The target was a plant (Euphyllophyta) Arp2/3 complex 41 kDa subunit, or possibly one domain of it. The site combined hydrophobic and aromatic side chains on beta strands with neighbouring loops, one of them rich in acidic residues.

Target sequence: MAAQAIHQFAECITCHAWSPDHSMIAFCPNTTEVHIYKFFTDKWEKLHVLAKHDQIVSGIDWSRSSNKIVTVSHDRNSYVWTQEGQDWVPTLVILKLNRAALCVHWSPKENKFAVGSGAKSVSICYYEQENNWWISKVIRKKHESSVTSVAWHPNNIHLATTSTDGKCRVFSTIIKGVDTRGPQAGASVDWKFGEQIAQLDLSPTWAFGVRWSPSGKTLAYAGHSSMIYFVDDVEGSPAAQNLALRDLPLRDVDSFCF

The binder was a 126-residue nanobody, numbered here sequentially and not by an antibody scheme.

Starting sequence: QVQLVESGGGLVQAGDSLRLSCAASGRTSSLYAGGWFRQALGKEREFVAVIILSLGSTYYTDSVKGRFTISRDNAKNTVYLQMNSLKPEDTAVYYCARQPVFRLLSYGVLDAMDYWGQGTQVTVSS

Predicted complex (target, then binder):
């Protein structure tokens, strides 16, 4: 193990996201603001403050390729921030939520993002090219408690969610005119928006994080234990959820941070 | 290592019913989907019905909707196809199949199935 560098940005951080090249970090210091720092040679410098939310910022995600930041807050709103020169310009996205937003993640194609909420619901926001704005659709009445984490399948259509109700679920987020299913031999199942495709009971209680592997064959989740659980598509068995105890091959799984 | 055994095929007359069964052995999970496919002489294998074992959700090709019902008994690791109001065009070899549900996210139903049974002939005479 190499020596660690330690830097304290704030007393408390509610959420964070790294820029794609890891030279910058965006975080909320338990306020209504998002602060962006850049590392120069041997120190961090504050470059930007994203100030639009009215309550604590609860989720941040930094897009991998389009250089956009999405923020969500207990104020039940989202903003998509685009960089114009040296400024970050916010665009309001109406989530159609009646409770706090808790988490947010860009889809792989960055034309959609998903927001988990305390309203037992998930907002799927997509970019409408023709009108140059974001529209949201809500997956309702599928969760019995707060949605704590969301994870996009690499196909840009399917979404895994975890809830404090102790379950992980997989949904279709297909949007007509935005998404296309790839070419497929024979018939395919025609999932509708918001249709639930899979459900598993989590062990031991519930997960605060979920991620898909890069291939989409493996789902990983972590909860209150010191373990990461894996569900493989080859076995598809609940018994495979203990693979982290005896085997930690992160093949098909990105760097996993909860 | 999933092994699938079909049963229940046979020769019947138009309008009759048949029930196909597909018993699975080996490592199985409620995170699988179970499916029925058919291949008529000289045609490509086609999707008939699929069931998500954990949820019980079912999906059918249009030509069998209202006549065929797929179901499961997870305790017996068995998937069934109840075929009612059979027609001569339903004549085919019927195959059961299984796959992990996550493969349905990336592949079409035919391409996604990993495990196949040997097939059972269903013949419907006029």
């Amino acid at each position: 193990m190499a020596a660690q560098a330690i830097h304290q940005f704030a007393e408390c951080i509610t959420c964070h996201a790294w820029s794609p090249d890891h030279s910058m970090i965006a975080f909320c210091p338990n306020t209504t603001e998002v602060h962006i720092y850049k590392f120069f040679t041997d120190k961090w410098e504050k470059l930007h403050v994203l100030a639009k939310h009215d309550q604590i910022v609860s989720g941040i995600d930094w897009s991998r390729s389009s250089n956009k930041i999405v923020t969500v807050s207990h104020d039940r709103n989202s903003y998509v921030w685009t960089q114009e020169g040296q400024d970050w310009v916010p665009t309001l996205v109406i989530l159609k939520l009646n409770r706090a937003a808790l988490c947010v993640h860009w889809s792989p194609k960055e034309n959609k993002f998903a927001v988990g909420s305390g309203a037992k619901s998930v907002s799927i926001c997509y970019y409408e090219q023709e009108n140059n704005w974001w529209i949201s659709k809500v997956i309702r009445k599928k969760h019995e408690s707060s949605v704590t984490s969301v994870a996009w399948h690499p196909n840009n259509i399917h979404l895994a969610t975890t809830s404090t109700d102790g379950k992980c679920r997989v949904f279709s987020t297909i949007i007509k005119g935005v998404d296309t299913r790839g070419p497929q031999a024979g018939a395919s199942v025609d999932w509708k928006f918001g249709e639930q495709i899979a459900q598993l009971d989590l062990s031991p209680t519930w997960a605060f994080g979920v991620r898909w592997s890069p291939s989409g064959k493996t789902l990983a989740y972590a909860g209150h234990s010191s373990m990461i659980y894996f569900v493989d598509d080859v076995e598809g068995s609940p018994a495979a959820q203990n693979l982290a105890l005896r085997d930690l091959p992160l093949r098909d799984v990105d760097s996993f941070c909860f | 290592q999933v092994q699938l055994v079909e049963s229940g095929g046979g020769l019947v007359q138009a309008g009759d019913s048949l029930r196909l069964s597909c018993a699975a052995s080996g490592r199985t999970s409620s995170l699988y989907a179970g499916g029925w496919f058919r291949q008529a002489l000289g045609k490509e294998r086609e999707f008939v019905a699929v069931i998500i074992l954990s949820l019980g959700s079912t999906y059918y090709t249009d030509s069998v909707k209202g006549r065929f019902t797929i179901s499961r008994d997870n305790a017996k690791n068995t998937v069934y196809l109840q075929m009612n109001s059979l027609k001569p065009e339903d004549t085919a070899v019927y195959y059961c199949a299984r796959q992990p549900v996550f493969r349905l996210l990336s592949y079409g139903v035919l391409d996604a199935m990993d495990y196949w049974g040997q097939g059972t002939q269903v013949t419907v005479s006029s």

All structures and effects below were computed, not measured in an experiment. At the start, the binder's Phe102 and Leu105, in CDR3, rested on the strands around target Trp212, while CDR1 lay along the acidic loop near target Glu235. Each step mutated the running best, which changed only when a variant improved on it.

## Step 1: L31I

L31I, in CDR1, gave a far poorer predicted binder. Leu31 had rested against target Leu200 and Gly236, and with isoleucine the nanobody could not be placed reliably. Branching next to the backbone may have suited this loop badly.

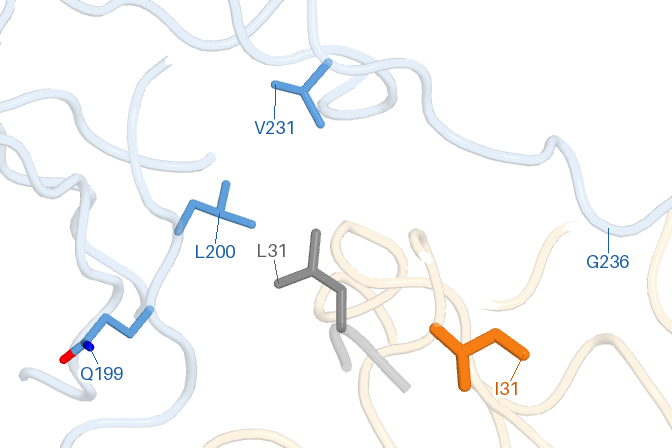
L31I, with the old side chain in gray, the new one in orange, and target Gln199, Leu200, Val231 and Gly236 in blue. Each close-up shows one of several predicted models, with close polar atoms joined by dashes; the text goes by what most predictions agree on, which may be fewer bonds.

## Step 2: G108L

With G108L in CDR3, predicted affinity fell sharply. Gly108 had only grazed the target loop around Ala187, and the variant had no dependable binding geometry to show what had changed.

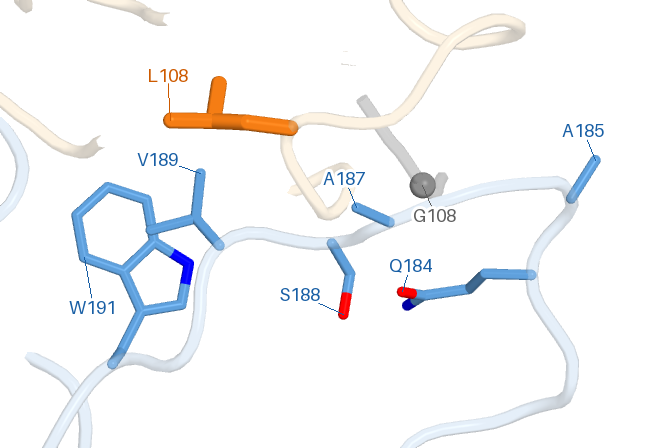
G108L laid onto the earlier pose, beside target Gln184, Ala185, Ala187 and Ser188.

## Step 3: L105V

L105V was expected to be a much weaker binder. Leu105 had nestled among target His153, His158, Ile197 and Trp212, its backbone hydrogen-bonded to target Asn155. Valine yielded no convincing complex, perhaps because it was too short to fill this pocket.

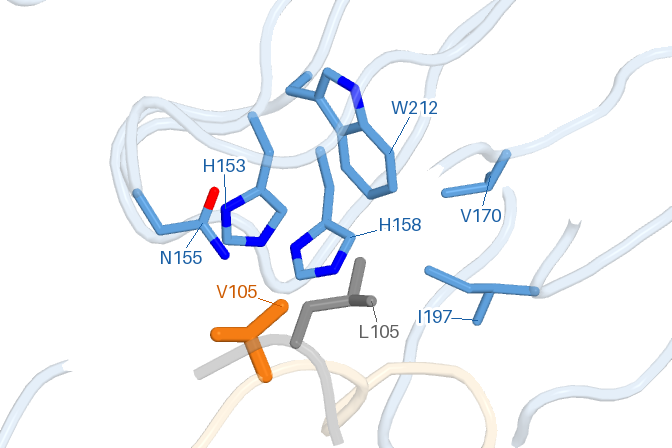
L105V superimposed on the earlier pose, among target His153, His158, Ile197 and Trp212.

## Step 4: L104Y

Next door in CDR3, L104Y lowered predicted affinity steeply. Leu104 had leaned on target Trp191, and the variant's placement was uncertain. The larger, more polar tyrosine may not have fitted against the tryptophan.

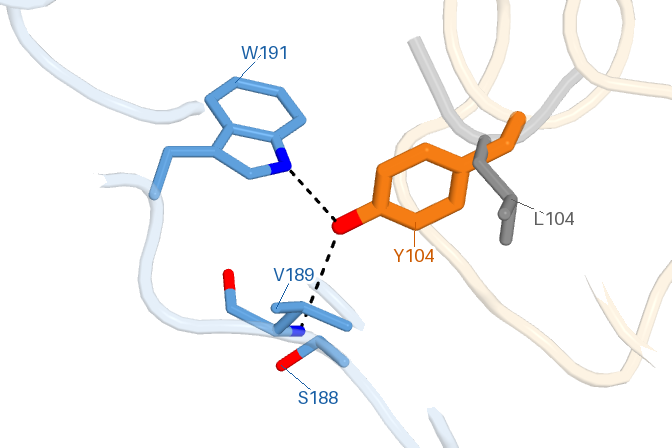
L104Y beside target Ser188, Val189 and Trp191.

## Step 5: V101P+L105I+D111G

The CDR3 combination V101P+L105I+D111G was a far poorer predicted binder. Val101 had lightly touched target Ile197 and Ala198, and Asp111 had skimmed target Ala185. Replacing the pocket leucine was a plausible cause, but with no trustworthy complex and three mutations together, none could be singled out.

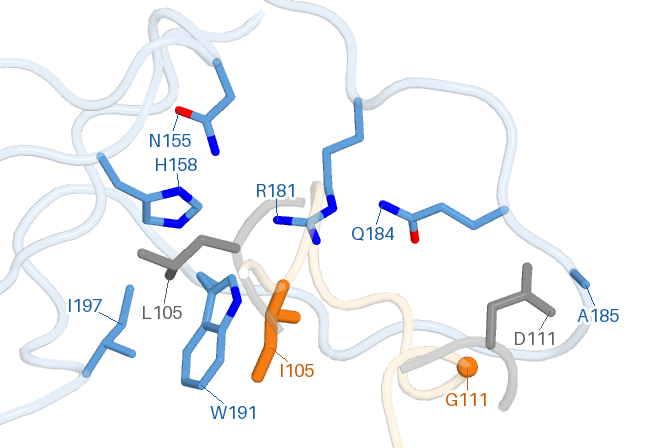
L105I and D111G laid onto the earlier pose, with target Asn155, His158, Ala185 and Ile197.

## Step 6: L31N+P100N+S106N

Predicted affinity rose with L31N+P100N+S106N, which became the running best. In CDR1, Asn31 kept leucine's contact with target Leu200 but not Gly236. In CDR3, Pro100 had lain against target Asp233 and Val234; Asn100 stayed on Asp233 and hydrogen-bonded to the backbone of target Asp232. Ser106 had hardly reached target His153, whereas Asn106 hydrogen-bonded to target Asn155.

The new amides plausibly suited these polar loops well enough to offset a lost salt bridge between binder Arg27 and target Glu235, though their separate contributions were unknown.

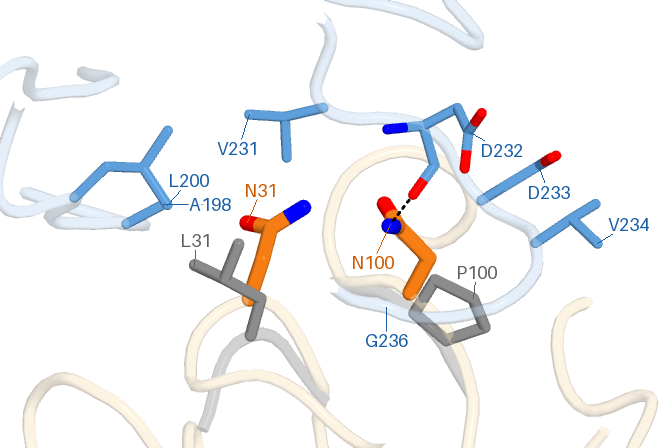
L31N and P100N with target Leu200, Asp232, Asp233, Val234 and Gly236.

## Step 7: S54N+R103E+L105P

S54N+R103E+L105P was expected to bind far more weakly, and no reliable complex emerged. Ser54, in CDR2, had only brushed target Gln199. Arg103 had sat against target Asp233, though near the like-charged Lys217. Glutamate might have been repelled by that aspartate, while proline at binder position 105 would both remove the pocket leucine and constrain the backbone.

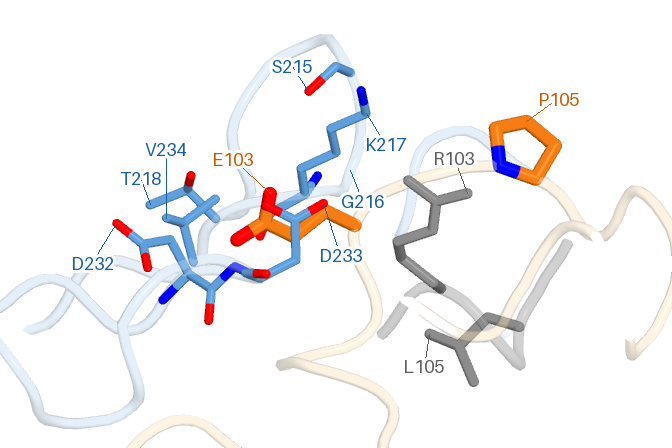
L105P and R103E superimposed on the earlier pose, with target Gly216, Lys217, Asp232 and Asp233.

## Step 8: Q99A

Q99A, at the base of CDR3, made a better predicted binder and was carried forward. Gln99 had scarcely met target Asp233, and alanine made no lasting contact, but the nanobody shifted. Binder Phe102 gained contact with target Asp233, and binder Asn106 hydrogen-bonded to target His153 and the Gly216 backbone. Some packing against target Ile197, Gln199 and Leu200 was lost. The smaller side chain may have helped indirectly, by letting CDR3 settle differently.

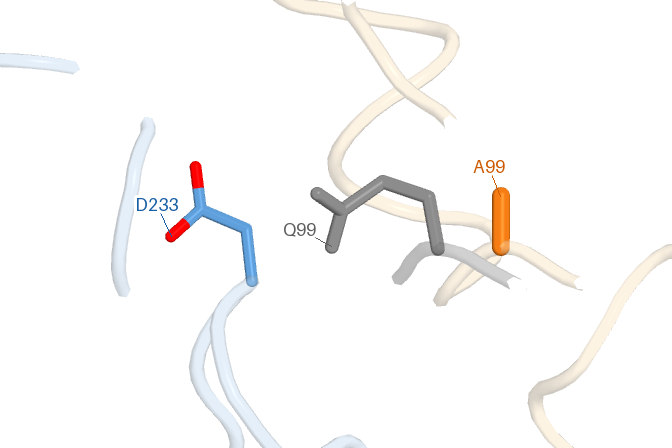
Q99A with target Asp233.

## Step 9: S54N

Alone, S54N left predicted affinity about the same and was not kept. Ser54 had no persistent contact by now, and asparagine merely brushed target Gln199. This suggested that the loss in step 7 came from the CDR3 mutations.

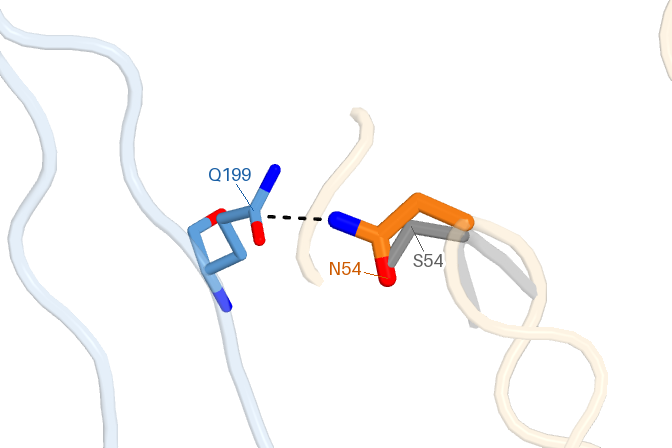
S54N with target Gln199.

## Step 10: N100D

N100D produced a poorer predicted binder. Aspartate still lay against target Asp233, but hydrogen-bonded to the target backbone at Gly236 instead of Asp232. Giving up asparagine's hydrogen-bond donor and adding negative charge beside an acidic loop were both likely costs.

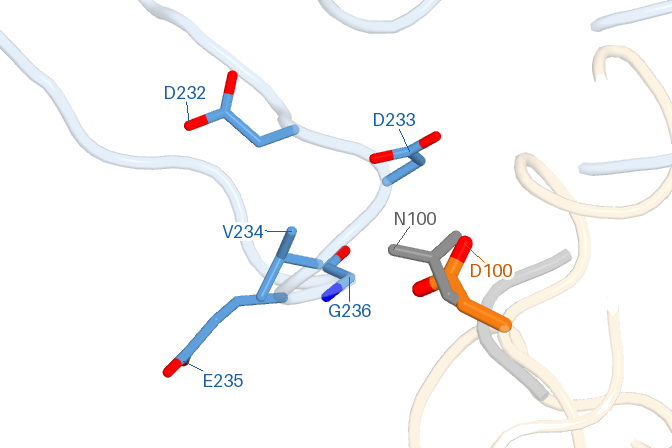
N100D beside the target loop from Asp232 to Gly236.

## Step 11: R103D

Predicted affinity dropped heavily with R103D. Arginine had rested on target Asp233, whereas aspartate only just reached target Lys217. The nanobody moved, gaining contacts through its Ser29 and Leu55, but its Phe102 and Asn106 let go of target Asp233, and its Tyr107 lost a hydrogen bond to target Lys217. Repulsion from the acidic loop would fit both this result and the glutamate in step 7.

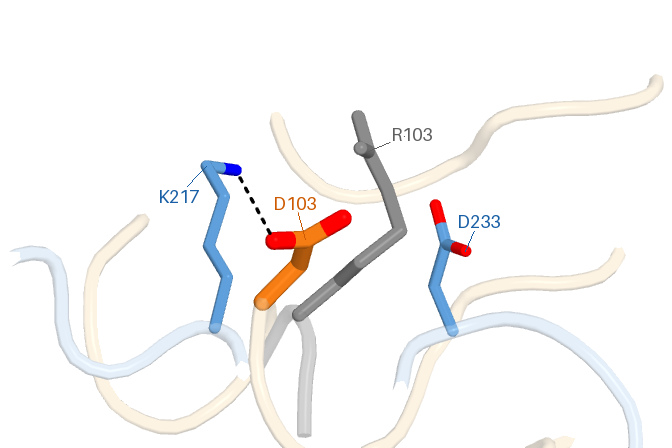
R103D with target Lys217 and Asp233.

## Step 12: Y32S

Y32S, in CDR1, was expected to be a stronger binder and became the running best. Tyr32 had by this point only a glancing contact with target Glu235, and serine formed a hydrogen bond to it. Binder Arg27 also settled against target Gly236 and Pro238, bonding to the Gly236 backbone, although binder Asn106 lost hydrogen bonds to target His153 and Asp233. Removing the bulky ring probably let CDR1 fit the acidic loop more closely.

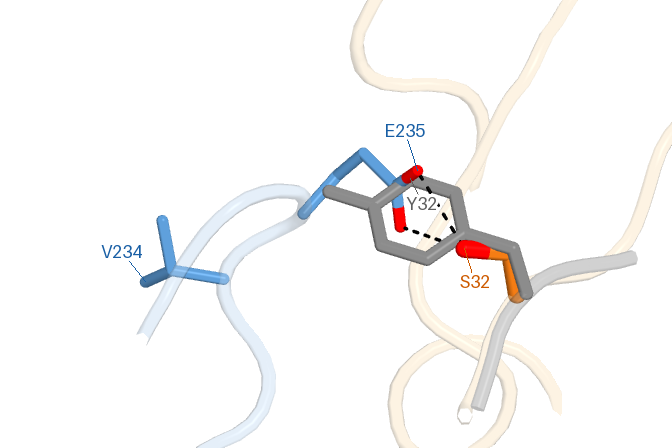
Y32S with target Val234 and Glu235.

## Step 13: S32Y+N106G+Y107G

With S32Y+N106G+Y107G, predicted affinity fell. The restored tyrosine lost serine's hydrogen bond to target Glu235, and Gly106 lost the one to the target Gly216 backbone. Position 107 traded faint contacts with target Lys217 and Asp233 for faint ones with Gln184 and Ser188. The nanobody shifted, and its Arg27 left target Gly236 and Pro238. Undoing step 12 likely contributed, so the glycines' share was unclear.

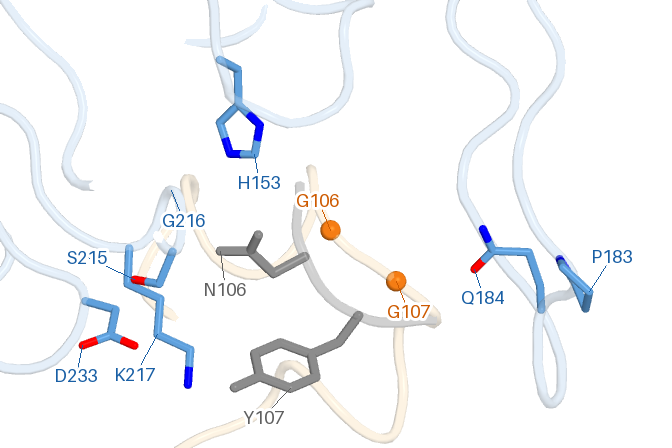
N106G and Y107G with target His153, Gln184, Gly216, Lys217 and Asp233.

## Step 14: G108H

G108H was a comparable predicted binder and was not adopted. Histidine lay against target Ala187, which glycine had only grazed. Bulk alone therefore seemed not to explain step 2: this spot may accept a flat, polar ring more readily than leucine, or the intervening mutations may have made room.

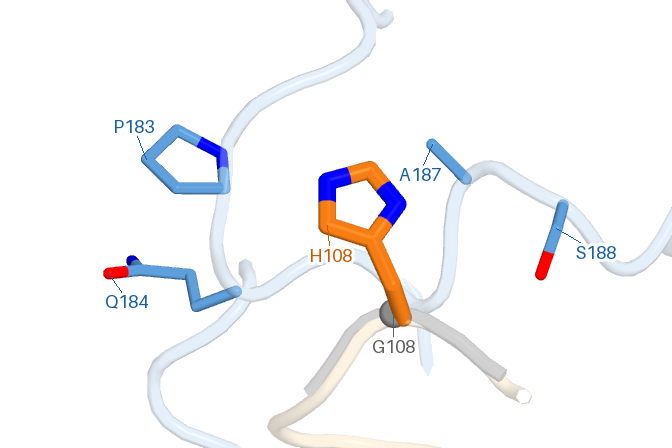
G108H with target Pro183, Gln184, Ala187 and Ser188.

## Step 15: L105Q

L105Q made a much poorer predicted binder. Glutamine still met target His158 and Ile197, but lost His153, Trp212 and the backbone hydrogen bond to Asn155. The nanobody moved, and its Arg27 again came away from target Gly236 and Pro238. A polar amide was probably a poor match for this largely hydrophobic pocket.

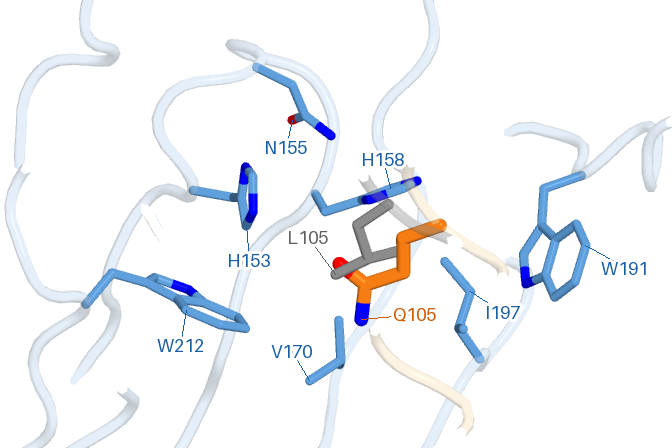
L105Q among target His153, Asn155, His158, Ile197 and Trp212.

## Step 16: Y59W+L105F+Y115R

Predicted affinity held roughly steady with Y59W+L105F+Y115R, so the running best stood. In CDR2, Trp59 preserved tyrosine's hydrogen bond to target Glu195 and exchanged contact with target Asp190 for Ile197. Phe105 kept all of leucine's contacts and also reached target Val170. In CDR3, Arg115 lost tyrosine's contact with target Glu235, and CDR1 loosened its hold on the same loop. Gains and losses may have cancelled, but the pocket appeared to accept an aromatic ring.

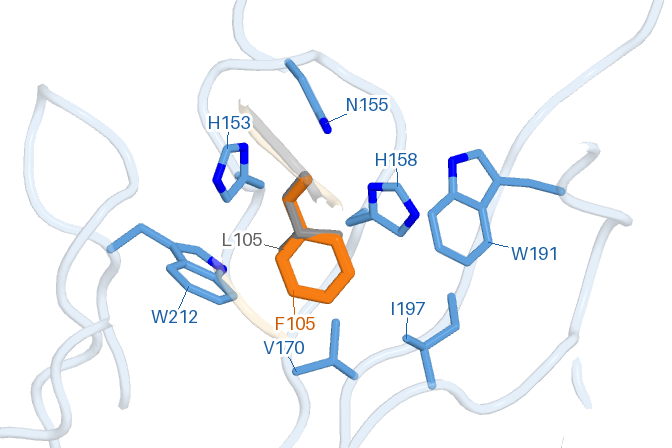
L105F among target His153, His158, Val170, Ile197 and Trp212.

## The final design and what the predictions favor

The overall best came from step 12 and carried L31N+Y32S+Q99A+P100N+S106N. It was a far better predicted binder than the start, with a confidently modelled interface.

Final sequence: QVQLVESGGGLVQAGDSLRLSCAASGRTSSNSAGGWFRQALGKEREFVAVIILSLGSTYYTDSVKGRFTISRDNAKNTVYLQMNSLKPEDTAVYYCARANVFRLLNYGVLDAMDYWGQGTQVTVSS

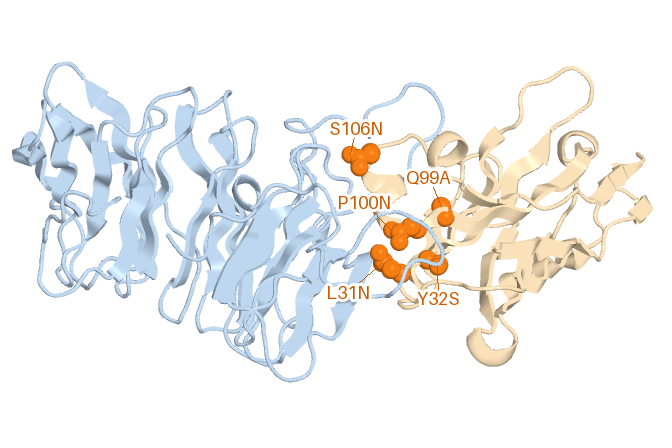
The final complex, with the target in pale blue, the binder in pale orange and the side chains that differ from the start as orange spheres.

The predictions favor a hydrophobic core supplied by CDR3. Binder position 105 wants leucine, or possibly phenylalanine, against target His153, His158, Ile197 and Trp212, and position 104 prefers leucine to tyrosine on target Trp191. Binder Phe102, never varied, covered target Trp212, Leu219 and Val231, while an aromatic residue at binder position 59 lay on target Trp191 and hydrogen-bonded to Glu195.

Along the target's acidic loop, the predictions favor hydrogen-bond donors and positive charge in particular places: the binder's Ser32, Asn100 and Arg103, with a small alanine at position 99. Asparagines at binder positions 31 and 106 were compatible with this arrangement, though never tested alone. The changes to avoid are acidic side chains at 100 or 103, short or polar ones at 105 and, at least in the starting design, isoleucine at 31 or leucine at 108.